# Editing a nanobody against a Xanthomonas XVIPCD protein

The target is an XVIPCD domain-containing protein from Xanthomonas campestris pv. translucens.

Target sequence: MHQQCVAGTQALDRQLGRSPDAASACMAASLTDLAARSGLERVDRVLLSEGGRNAQAGERVFVVQGDPKDPDHRWAQMPTDEAVHTPVAQSFERLAEFDQQQALAQTQQAAMQQEVQQQAQRQGAV

Starting nanobody, numbered sequentially along the chain: QVQLVESGGGLVQVGGSLRLSCVVSGSISDNYYAGWYRQAPGKRREMVADIADDGLAAYAGSVKGRFTISRDNAKKTSYLQMNNVKPEDTGVYYCRLQNPPIYWGQGTQVTVSS

Computed backbone of the complex, before any changes:
């Protein structure tokens, strides 16, 4: 996921006529954490907000999985200012904590499913 | 357990207005994203509008300027204000939530009559 956020941020920099810099690295890491916490499994696009009623142009940054018109799409957004100013190490530390919590939850769910299956087998065998 | 209940569907005349509501029941964090999708007869379910937890909205091109999505986080409710409706707006409208999992409502029929 991080490499996709790097690629999306680089594409965004090229579109804006920017060279990649420290803000680009901070954004890619921030967007990796955002995408993971929002339930995305991949990042297909990185976009900035267009000017409008709800936000100024470039005020928000988006990560998108799939086609925005598709019912299976996922998306998330955060303030661009926060994305570029959050230290890379802080973003990865937060992501590591989230990944550890998800792994623990999956282990607990699998253990409960195994216990239910064992009870059903015992009742069915008798 | 999270449930989505849509309301406000029905019959509306061309050029008229209708407001759809989606109420979230159950235990869910406030950082969910909400959306409205529709399925016309013989077509795939398609996005109409999405709204982030902070109220930032996005729209399908076919409804931009006519429909408005909004939310009331205190009531755990999202709304779709449909103005200047057209025959092509006819279909079943579904409430969608993205939390990490995606939740769908049962759907509410909207029929635009001439």
């Amino acid at each position: 996921m991080h490499q996709q956020c790097v690629a999306g941020t680089q594409a965004l920099d090229r579109q804006l006529g920017r060279s990649p810099d420290a803000a680009s690295a901070c954004m890619a890491a921030s967007l990796t954490d955002l995408a993971a916490r929002s339930g995305l499994e991949r990042v297909d696009r990185v976009l900035l907000s267009e000017g409008g009623r709800n936000a100024q142009a470039g005020e928000r940054v988006f990560v998108v999985q799939g086609d925005p018109k598709d019912p299976d799409h996922r998306w998330a957004q955060m303030p661009t200012d926060e994305a570029v100013h959050t230290p890379v190490a802080q973003s990865f530390e937060r992501l590591a904590e989230f990944d550890q919590q998800q792994a623990l939850a999956q282990t607990q769910q699998a253990a409960m499913q195994q216990e239910v299956q064992q009870q059903a087998q015992r009742q069915g065998a008798v | 357990q999270v449930q989505l209940v849509e309301s406000g569907g029905g019959l509306v005349q061309v050029g008229g207005s209708l407001r759809l509501s989606c109420v979230v029941s159950g235990s869910i964090s406030d950082n969910y994203y909400a959306g409205w999708y529709r399925q016309a007869p013989g077509k795939r379910r398609e996005m109409v509008a999405d709204i982030a937890d902070d109220g930032l909205a996005a729209y399908a091109g076919s409804v931009k300027g006519r429909f408005t999505i909004s939310r009331d986080n205190a009531k755990k409710t999202s709304y779709l204000q449909m103005n200047n409706v057209k025959p092509e707006d006819t279909g079943v409208y579904y409430c969608r939530l993205q939390n990490p999992p995606i939740y769908w409502g049962q759907g509410t029929q909207v029929t635009v009559s001439s």

All structures and binding effects described here are computed, and none has been measured.

## 1. L56V and P100V

With L56V in CDR2 and P100V in CDR3, the modelled interaction gets weaker than in the starting nanobody, which remains the working design. The binder's Leu56 lies against target Asn54, Arg60, Phe62 and Gln77, whereas the shorter valine reaches only Arg60 and Gln77. Val100 keeps the proline's backbone hydrogen bond to target Arg74, but several contacts around target Pro71 and His73 disappear. Reduced coverage at 56 is a plausible cost, though either edit could be responsible.

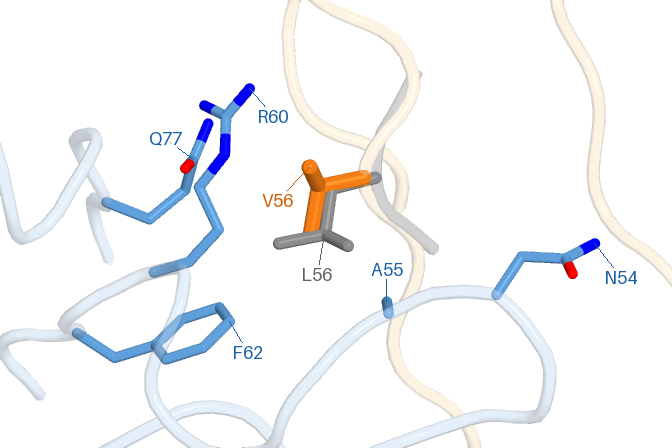
L56V near target Asn54, Arg60, Phe62 and Gln77, with the old side chain in gray, the new one in orange and target residues in blue. Here and below, any dashes link polar atoms that lie close in one sampled model; the text goes by what most predictions agree on, which may be fewer bonds.

## 2. D54M

D54M in CDR2 is predicted to be severely deleterious and is dropped. The binder's Asp54 forms a salt bridge with target Arg60 and a hydrogen bond to target Gln77. Methionine is uncharged and a poor hydrogen-bond partner, which may explain why the mutant has no reliably modelled binding position.

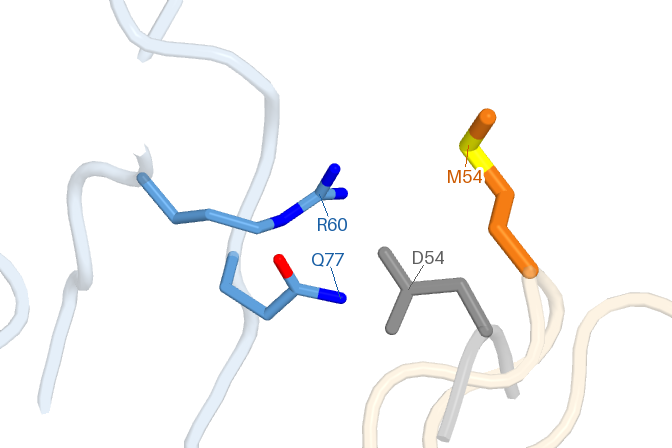
D54M beside target Arg60 and Gln77.

## 3. N99S

The CDR3 edit N99S is predicted to be neutral, so the working design keeps its asparagine. Asn99 only grazes target Ser38, and serine finds no consistent partner. Elsewhere, the binder's Tyr37 loses its hydrogen bond to target His73, and its Arg96 and Trp104 lose contacts with target Pro71. Those particular contacts can apparently go at little cost.

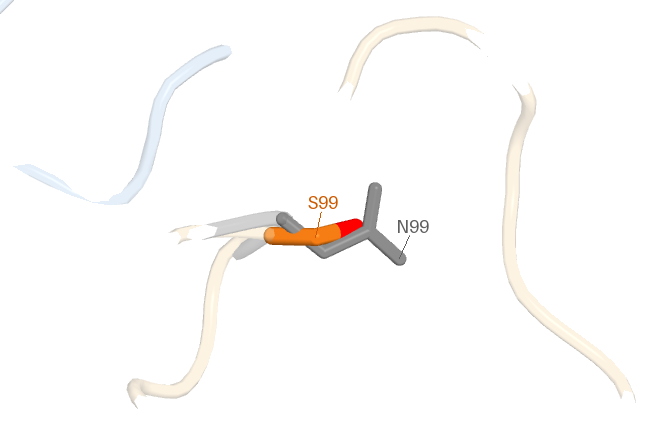
N99S, with no target residue near enough to be drawn.

## 4. Y33D and I51L

Predicted affinity is much lower with Y33D in CDR1 and I51L in CDR2, and neither is kept. The binder's Tyr33 rests on target Trp75 and Ala76 and hydrogen-bonds to the backbone of Gln77, while Ile51 just brushes Trp75. The mutant cannot be placed on the target with confidence. Trading a well-used aromatic ring for a small charged group looks like the likelier cause, but the edits are not separated.

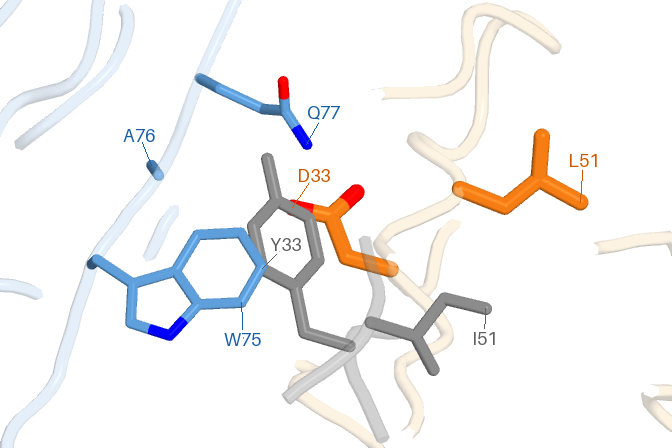
Y33D and I51L, shown with target Trp75, Ala76 and Gln77.

## 5. L56F

With L56F, the modelled interaction gets stronger, and this mutant becomes the working design. Phenylalanine retains the leucine's contacts with target Arg60, Phe62 and Gln77 but gives up target Asn54. The binder's Tyr37 also loses its bond to target His73, and its Ala52 no longer meets target Trp75. The gain therefore seems to come from better fit: a flat ring suits both an aromatic neighbour and the planar end of an arginine.

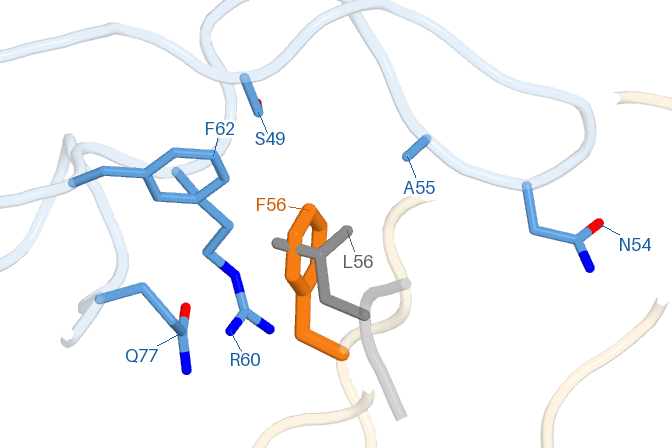
L56F among target Ser49, Asn54, Arg60, Phe62 and Gln77.

## 6. P100L

P100L is predicted to be harmful, and proline stays. Leucine preserves the backbone hydrogen bond to target Arg74, and the binder's Asn99 adds another, while its Tyr33 loses packing against target Gln77. These small shifts do not clearly explain the result. Proline restricts the backbone and may help shape CDR3 in this sequence context.

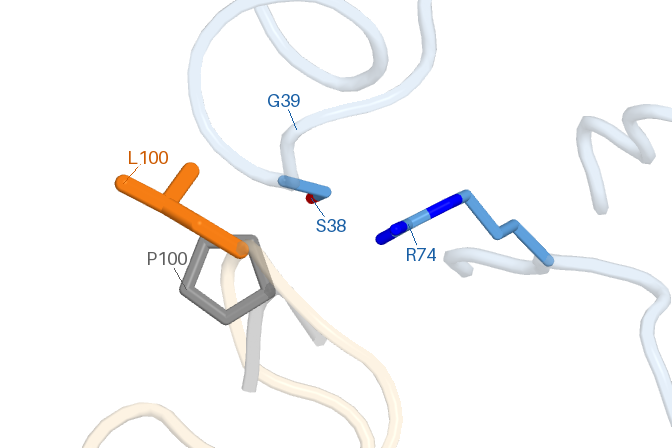
P100L near target Ser38, Gly39 and Arg74.

## 7. A52E

Predicted affinity is far lower for the CDR2 edit A52E, which is discarded. The binder's Ala52 sits against target Gln77, and with glutamate there no dependable complex emerges. Target Arg60 is nearby, but an opposite charge helps only if the side chain fits. Glutamate is probably too long here, and it may also repel the binder's own Asp50 and Asp54.

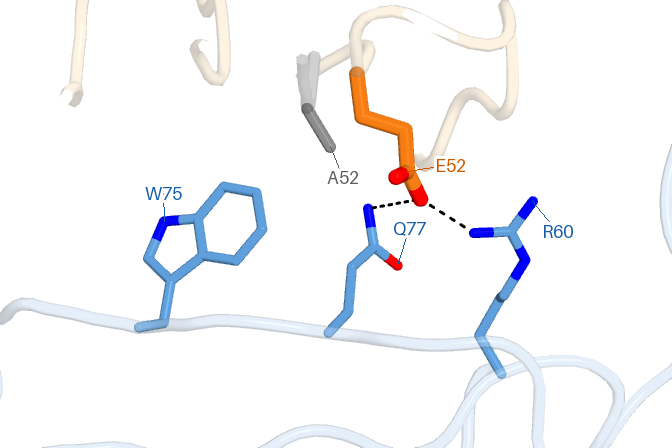
A52E with target Arg60, Trp75 and Gln77.

## 8. D50Y and P101W

Together, D50Y in CDR2 and P101W in CDR3 are predicted to be highly deleterious, leaving the working design unchanged. The binder's Asp50 lies against target Trp75, and Pro101 makes only glancing contact with target Arg74. With both replaced by large aromatics, the binding arrangement becomes uncertain. Crowding is a reasonable guess, but it could arise at either site.

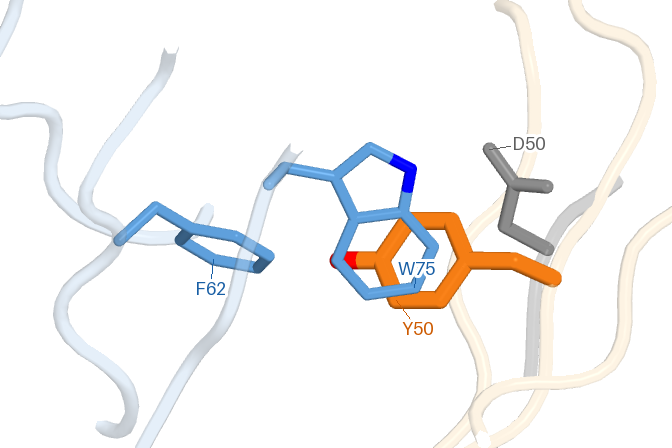
D50Y next to target Phe62 and Trp75.

## 9. Y33V and P100S

The modelled interaction gets weaker with Y33V and P100S, so both are set aside. The binder's Tyr33 spans target Trp75, Ala76 and Gln77, but valine touches only Trp75 and cannot make the hydrogen bond. Ser100 loses the backbone bond to target Arg74 and merely skims target Gly39 and Gln102.

The nanobody also shifts, gaining contacts with target Pro68 and Trp75 while losing others with Pro71 and Asp72. This fits a role for Tyr33 in positioning the binder, although the serine may contribute.

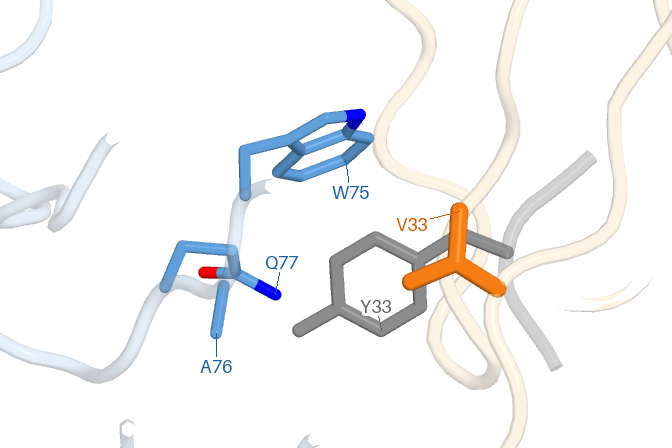
Y33V alongside target Trp75, Ala76 and Gln77.

## 10. F56Y

F56Y is predicted to be harmless but brings no gain, so Phe56 stays. Tyrosine meets the same target residues, Arg60, Phe62 and Gln77, and its hydroxyl adds no hydrogen bond. The binder's Tyr33 loses some contact with Gln77 without evident cost. The shared aromatic ring appears to be what matters at 56.

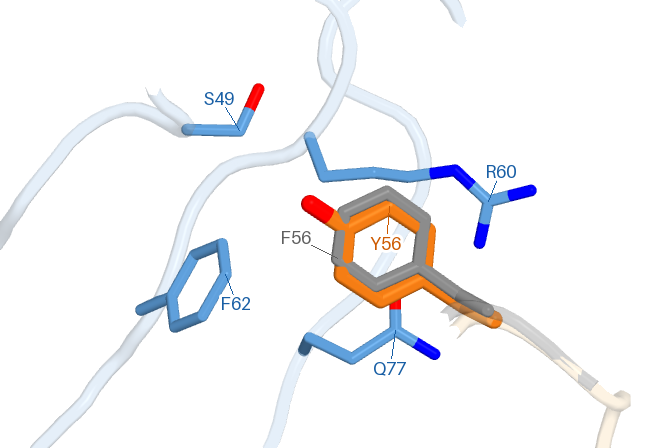
F56Y among target Ser49, Arg60, Phe62 and Gln77.

## 11. D54S

For D54S, predicted affinity is lower, and aspartate is retained. Serine still hydrogen-bonds to target Gln77 but cannot form the salt bridge with target Arg60. The binder's Tyr33 and Arg45 also lose packing against target Gln77 and Pro71, respectively. The penalty is milder than with methionine, suggesting that a small polar group does part of the job and the negative charge adds more.

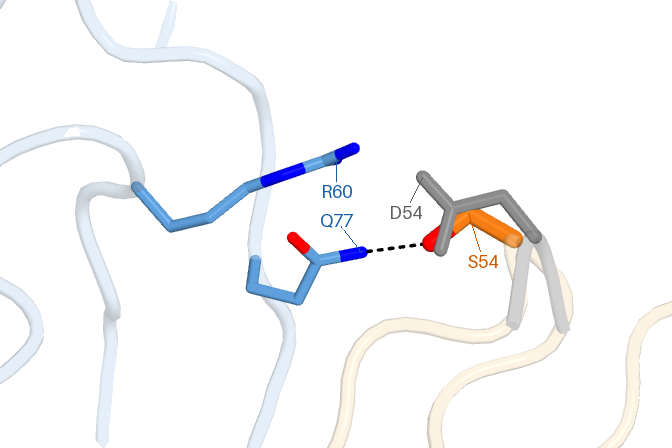
D54S beside target Arg60 and Gln77.

## 12. Q98D

Q98D in CDR3 is predicted to be deleterious and is not carried forward. The binder's Gln98 lies along target Arg74 and hydrogen-bonds to the backbone of target Trp75. Aspartate exchanges these contacts for a salt bridge with Arg74, while the binder's Pro100 goes from bonding with that arginine to simply resting against it. The new charge pair apparently does not repay the lost hydrogen bonds, perhaps because charged groups are costly to pull out of water.

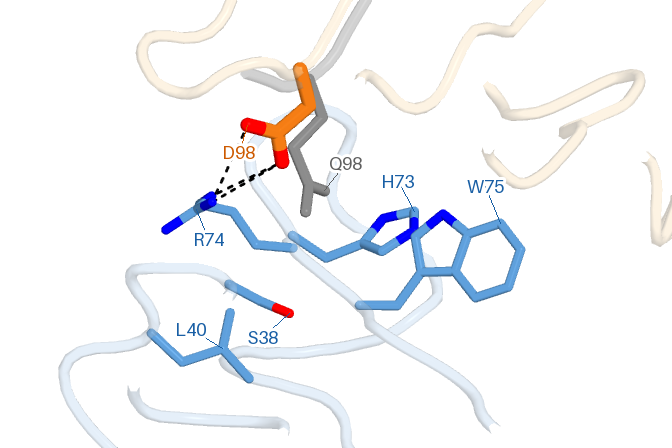
Q98D with target Ser38, Leu40, His73, Arg74 and Trp75.

## 13. R96Q

The modelled interaction gets much weaker with R96Q in CDR3, so arginine stays. The binder's Arg96 hydrogen-bonds to the backbone of target Pro71 and His73, whereas the glutamine mutant yields no trustworthy complex. Arginine is long and offers several donors for backbone carbonyls. The shorter, neutral glutamine probably cannot hold this target loop in the same way.

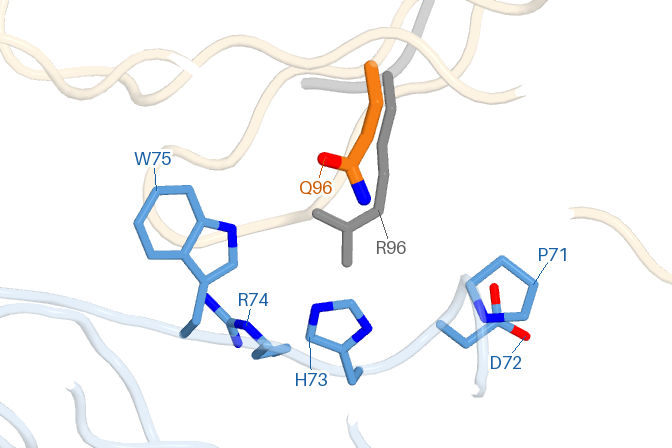
R96Q near the target stretch from Pro71 to Trp75.

## 14. A52G and P100F

The combination of A52G and P100F is predicted to be harmful and is dropped. Without alanine's methyl group, binder position 52 goes from packing against target Gln77 to faint contact with Gln77 and Trp75. Phe100 keeps the backbone bond to target Arg74 and reaches target Gly39, and the binder's Asn99 also bonds to Arg74. Lost packing or extra flexibility in either loop could outweigh those additions.

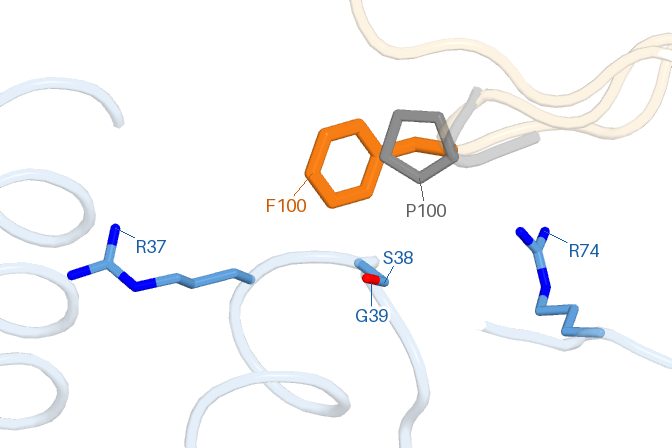
P100F near target Arg37, Ser38, Gly39 and Arg74.

## 15. D54I

D54I makes the modelled interaction far weaker and is rejected. Isoleucine touches target Gln77 but supplies neither the hydrogen bond to it nor the salt bridge to target Arg60. The binder's framework residues Tyr37 and Arg45 leave target Pro71, and its Phe56 trades target Gln77 for Ser49. New contacts with target Pro68 and Trp75 do not compensate. With both nonpolar replacements faring worse than serine, this site appears to need polar chemistry.

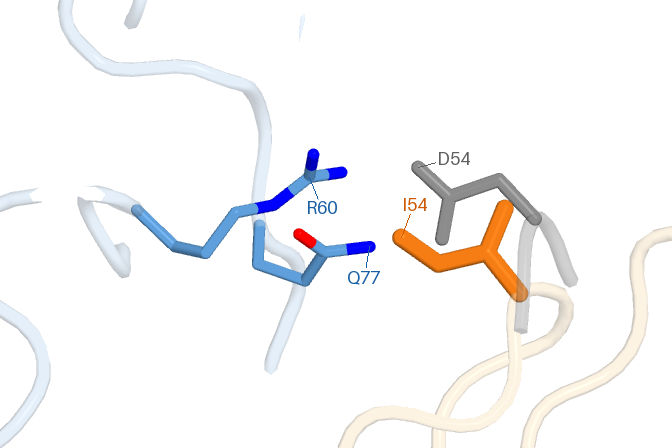
D54I beside target Arg60 and Gln77.

## 16. D50S

Predicted affinity is lower with D50S, so the working design keeps Asp50. Both side chains lie against target Trp75, and the contacts offer no explanation for the difference. Aspartate's size or charge may matter in a way that a shared neighbour does not reveal.

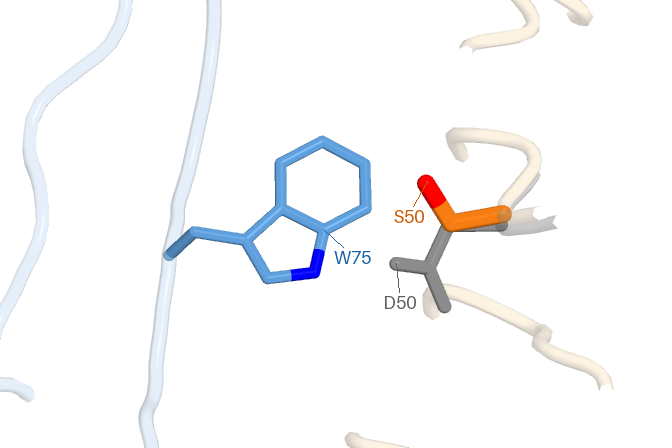
D50S next to target Trp75.

## 17. P100L and I102L

The CDR3 pair P100L and I102L is predicted to be neutral and is not adopted. Leu100 keeps the backbone bond to target Arg74. The binder's Ile102 touches target Asp72 and Arg74, while Leu102 touches only Asp72. Since P100L alone lowers predicted affinity, I102L seems to offset it, though the contacts do not show how. The value of proline at 100 evidently depends on the surrounding loop.

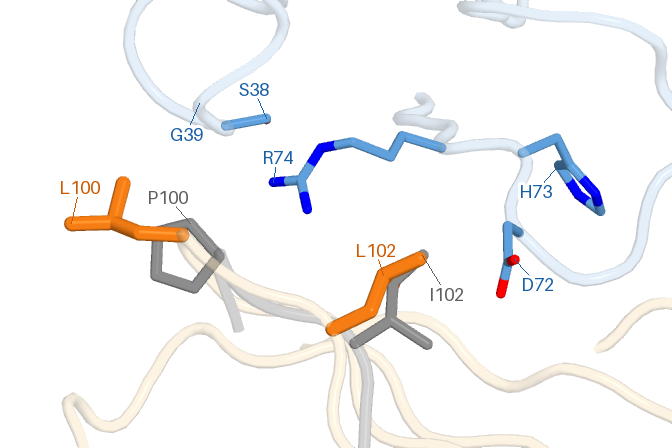
P100L and I102L with target Ser38, Gly39, Asp72, His73 and Arg74.

## 18. A57T and A58L

The CDR2 pair A57T and A58L is predicted to be beneficial, and both edits enter the working design. Neither alanine has a consistent partner on the target, and nor does Thr57. Leu58, however, reaches target Phe62 and Trp75, whose rings suit a larger hydrophobic side chain. That new packing is the likeliest source of the gain, but an indirect effect of threonine cannot be excluded.

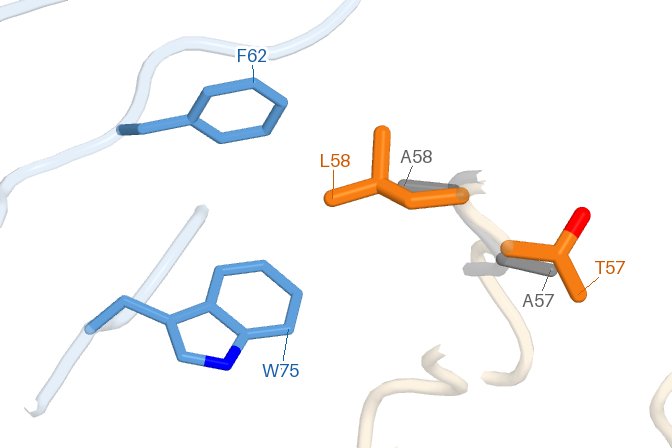
A57T and A58L, shown with target Phe62 and Trp75.

## 19. P101G

With P101G, predicted affinity is higher, and the edit joins the working design. Proline and glycine at this binder position both only graze target Arg74, so direct contact does not account for the improvement. Glycine allows backbone angles that proline forbids, which may let CDR3 settle more comfortably.

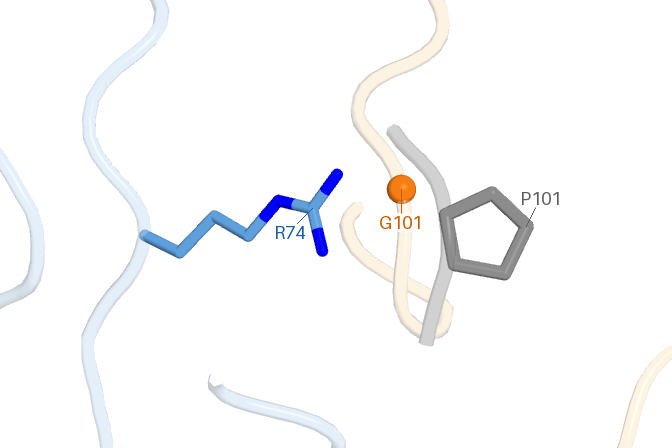
P101G near target Arg74.

## The final design and what the target favors

The best design overall carries L56F, A57T, A58L and P101G, and its predicted affinity is much higher than that of the starting nanobody.

Final sequence: QVQLVESGGGLVQVGGSLRLSCVVSGSISDNYYAGWYRQAPGKRREMVADIADDGFTLYAGSVKGRFTISRDNAKKTSYLQMNNVKPEDTGVYYCRLQNPGIYWGQGTQVTVSS

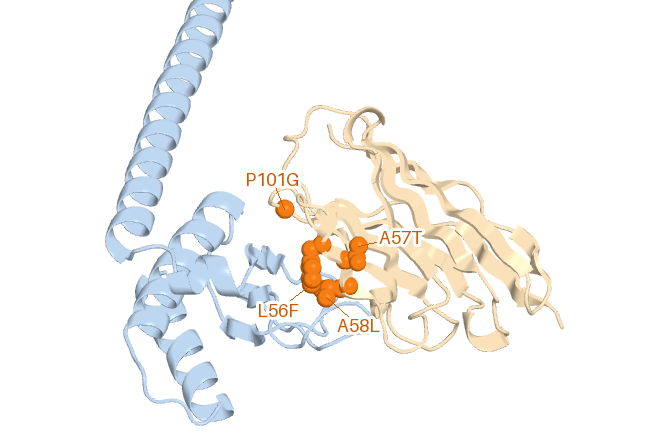
The whole final complex, with the target in pale blue, the binder in pale orange and side chains that differ from the start as orange spheres.

The final interface is modelled with confidence. On the target's strands, the predictions favor nonpolar coverage of Phe62 and Trp75 alongside polar partners for Arg60 and Gln77. For the binder, that means phenylalanine or tyrosine at 56 and probably leucine at 58, which is tested only with Thr57. It also means an acidic Asp54, a small Ala52 and Asp50 against Trp75. Tyr33 appears worth keeping for its ring and hydrogen bond, although both of its replacements come with a second edit.

Along target Pro71 to Trp75, the predictions favor side chains that can hydrogen-bond to the backbone, namely the binder's Arg96 and Gln98. Its Tyr37, Arg45 and Trp104 surround target Pro71 and its Ile102 meets target Asp72 and Arg74, though none of these is tested alone. Glycine is preferred at binder position 101, next to a Pro100 that now rests against target Gly39.

The edits to avoid, according to the predictions, are above all nonpolar residues at binder position 54, glutamate at 52 and glutamine at 96. The paired aromatics at 50 and 101 and the combination of Y33D with I51L fare similarly poorly, and serine at 50 or 54 carries a smaller penalty. Aspartate at 98 is also disfavored, because even with a new salt bridge it is predicted to bind less well than the glutamine that reaches the target's backbone.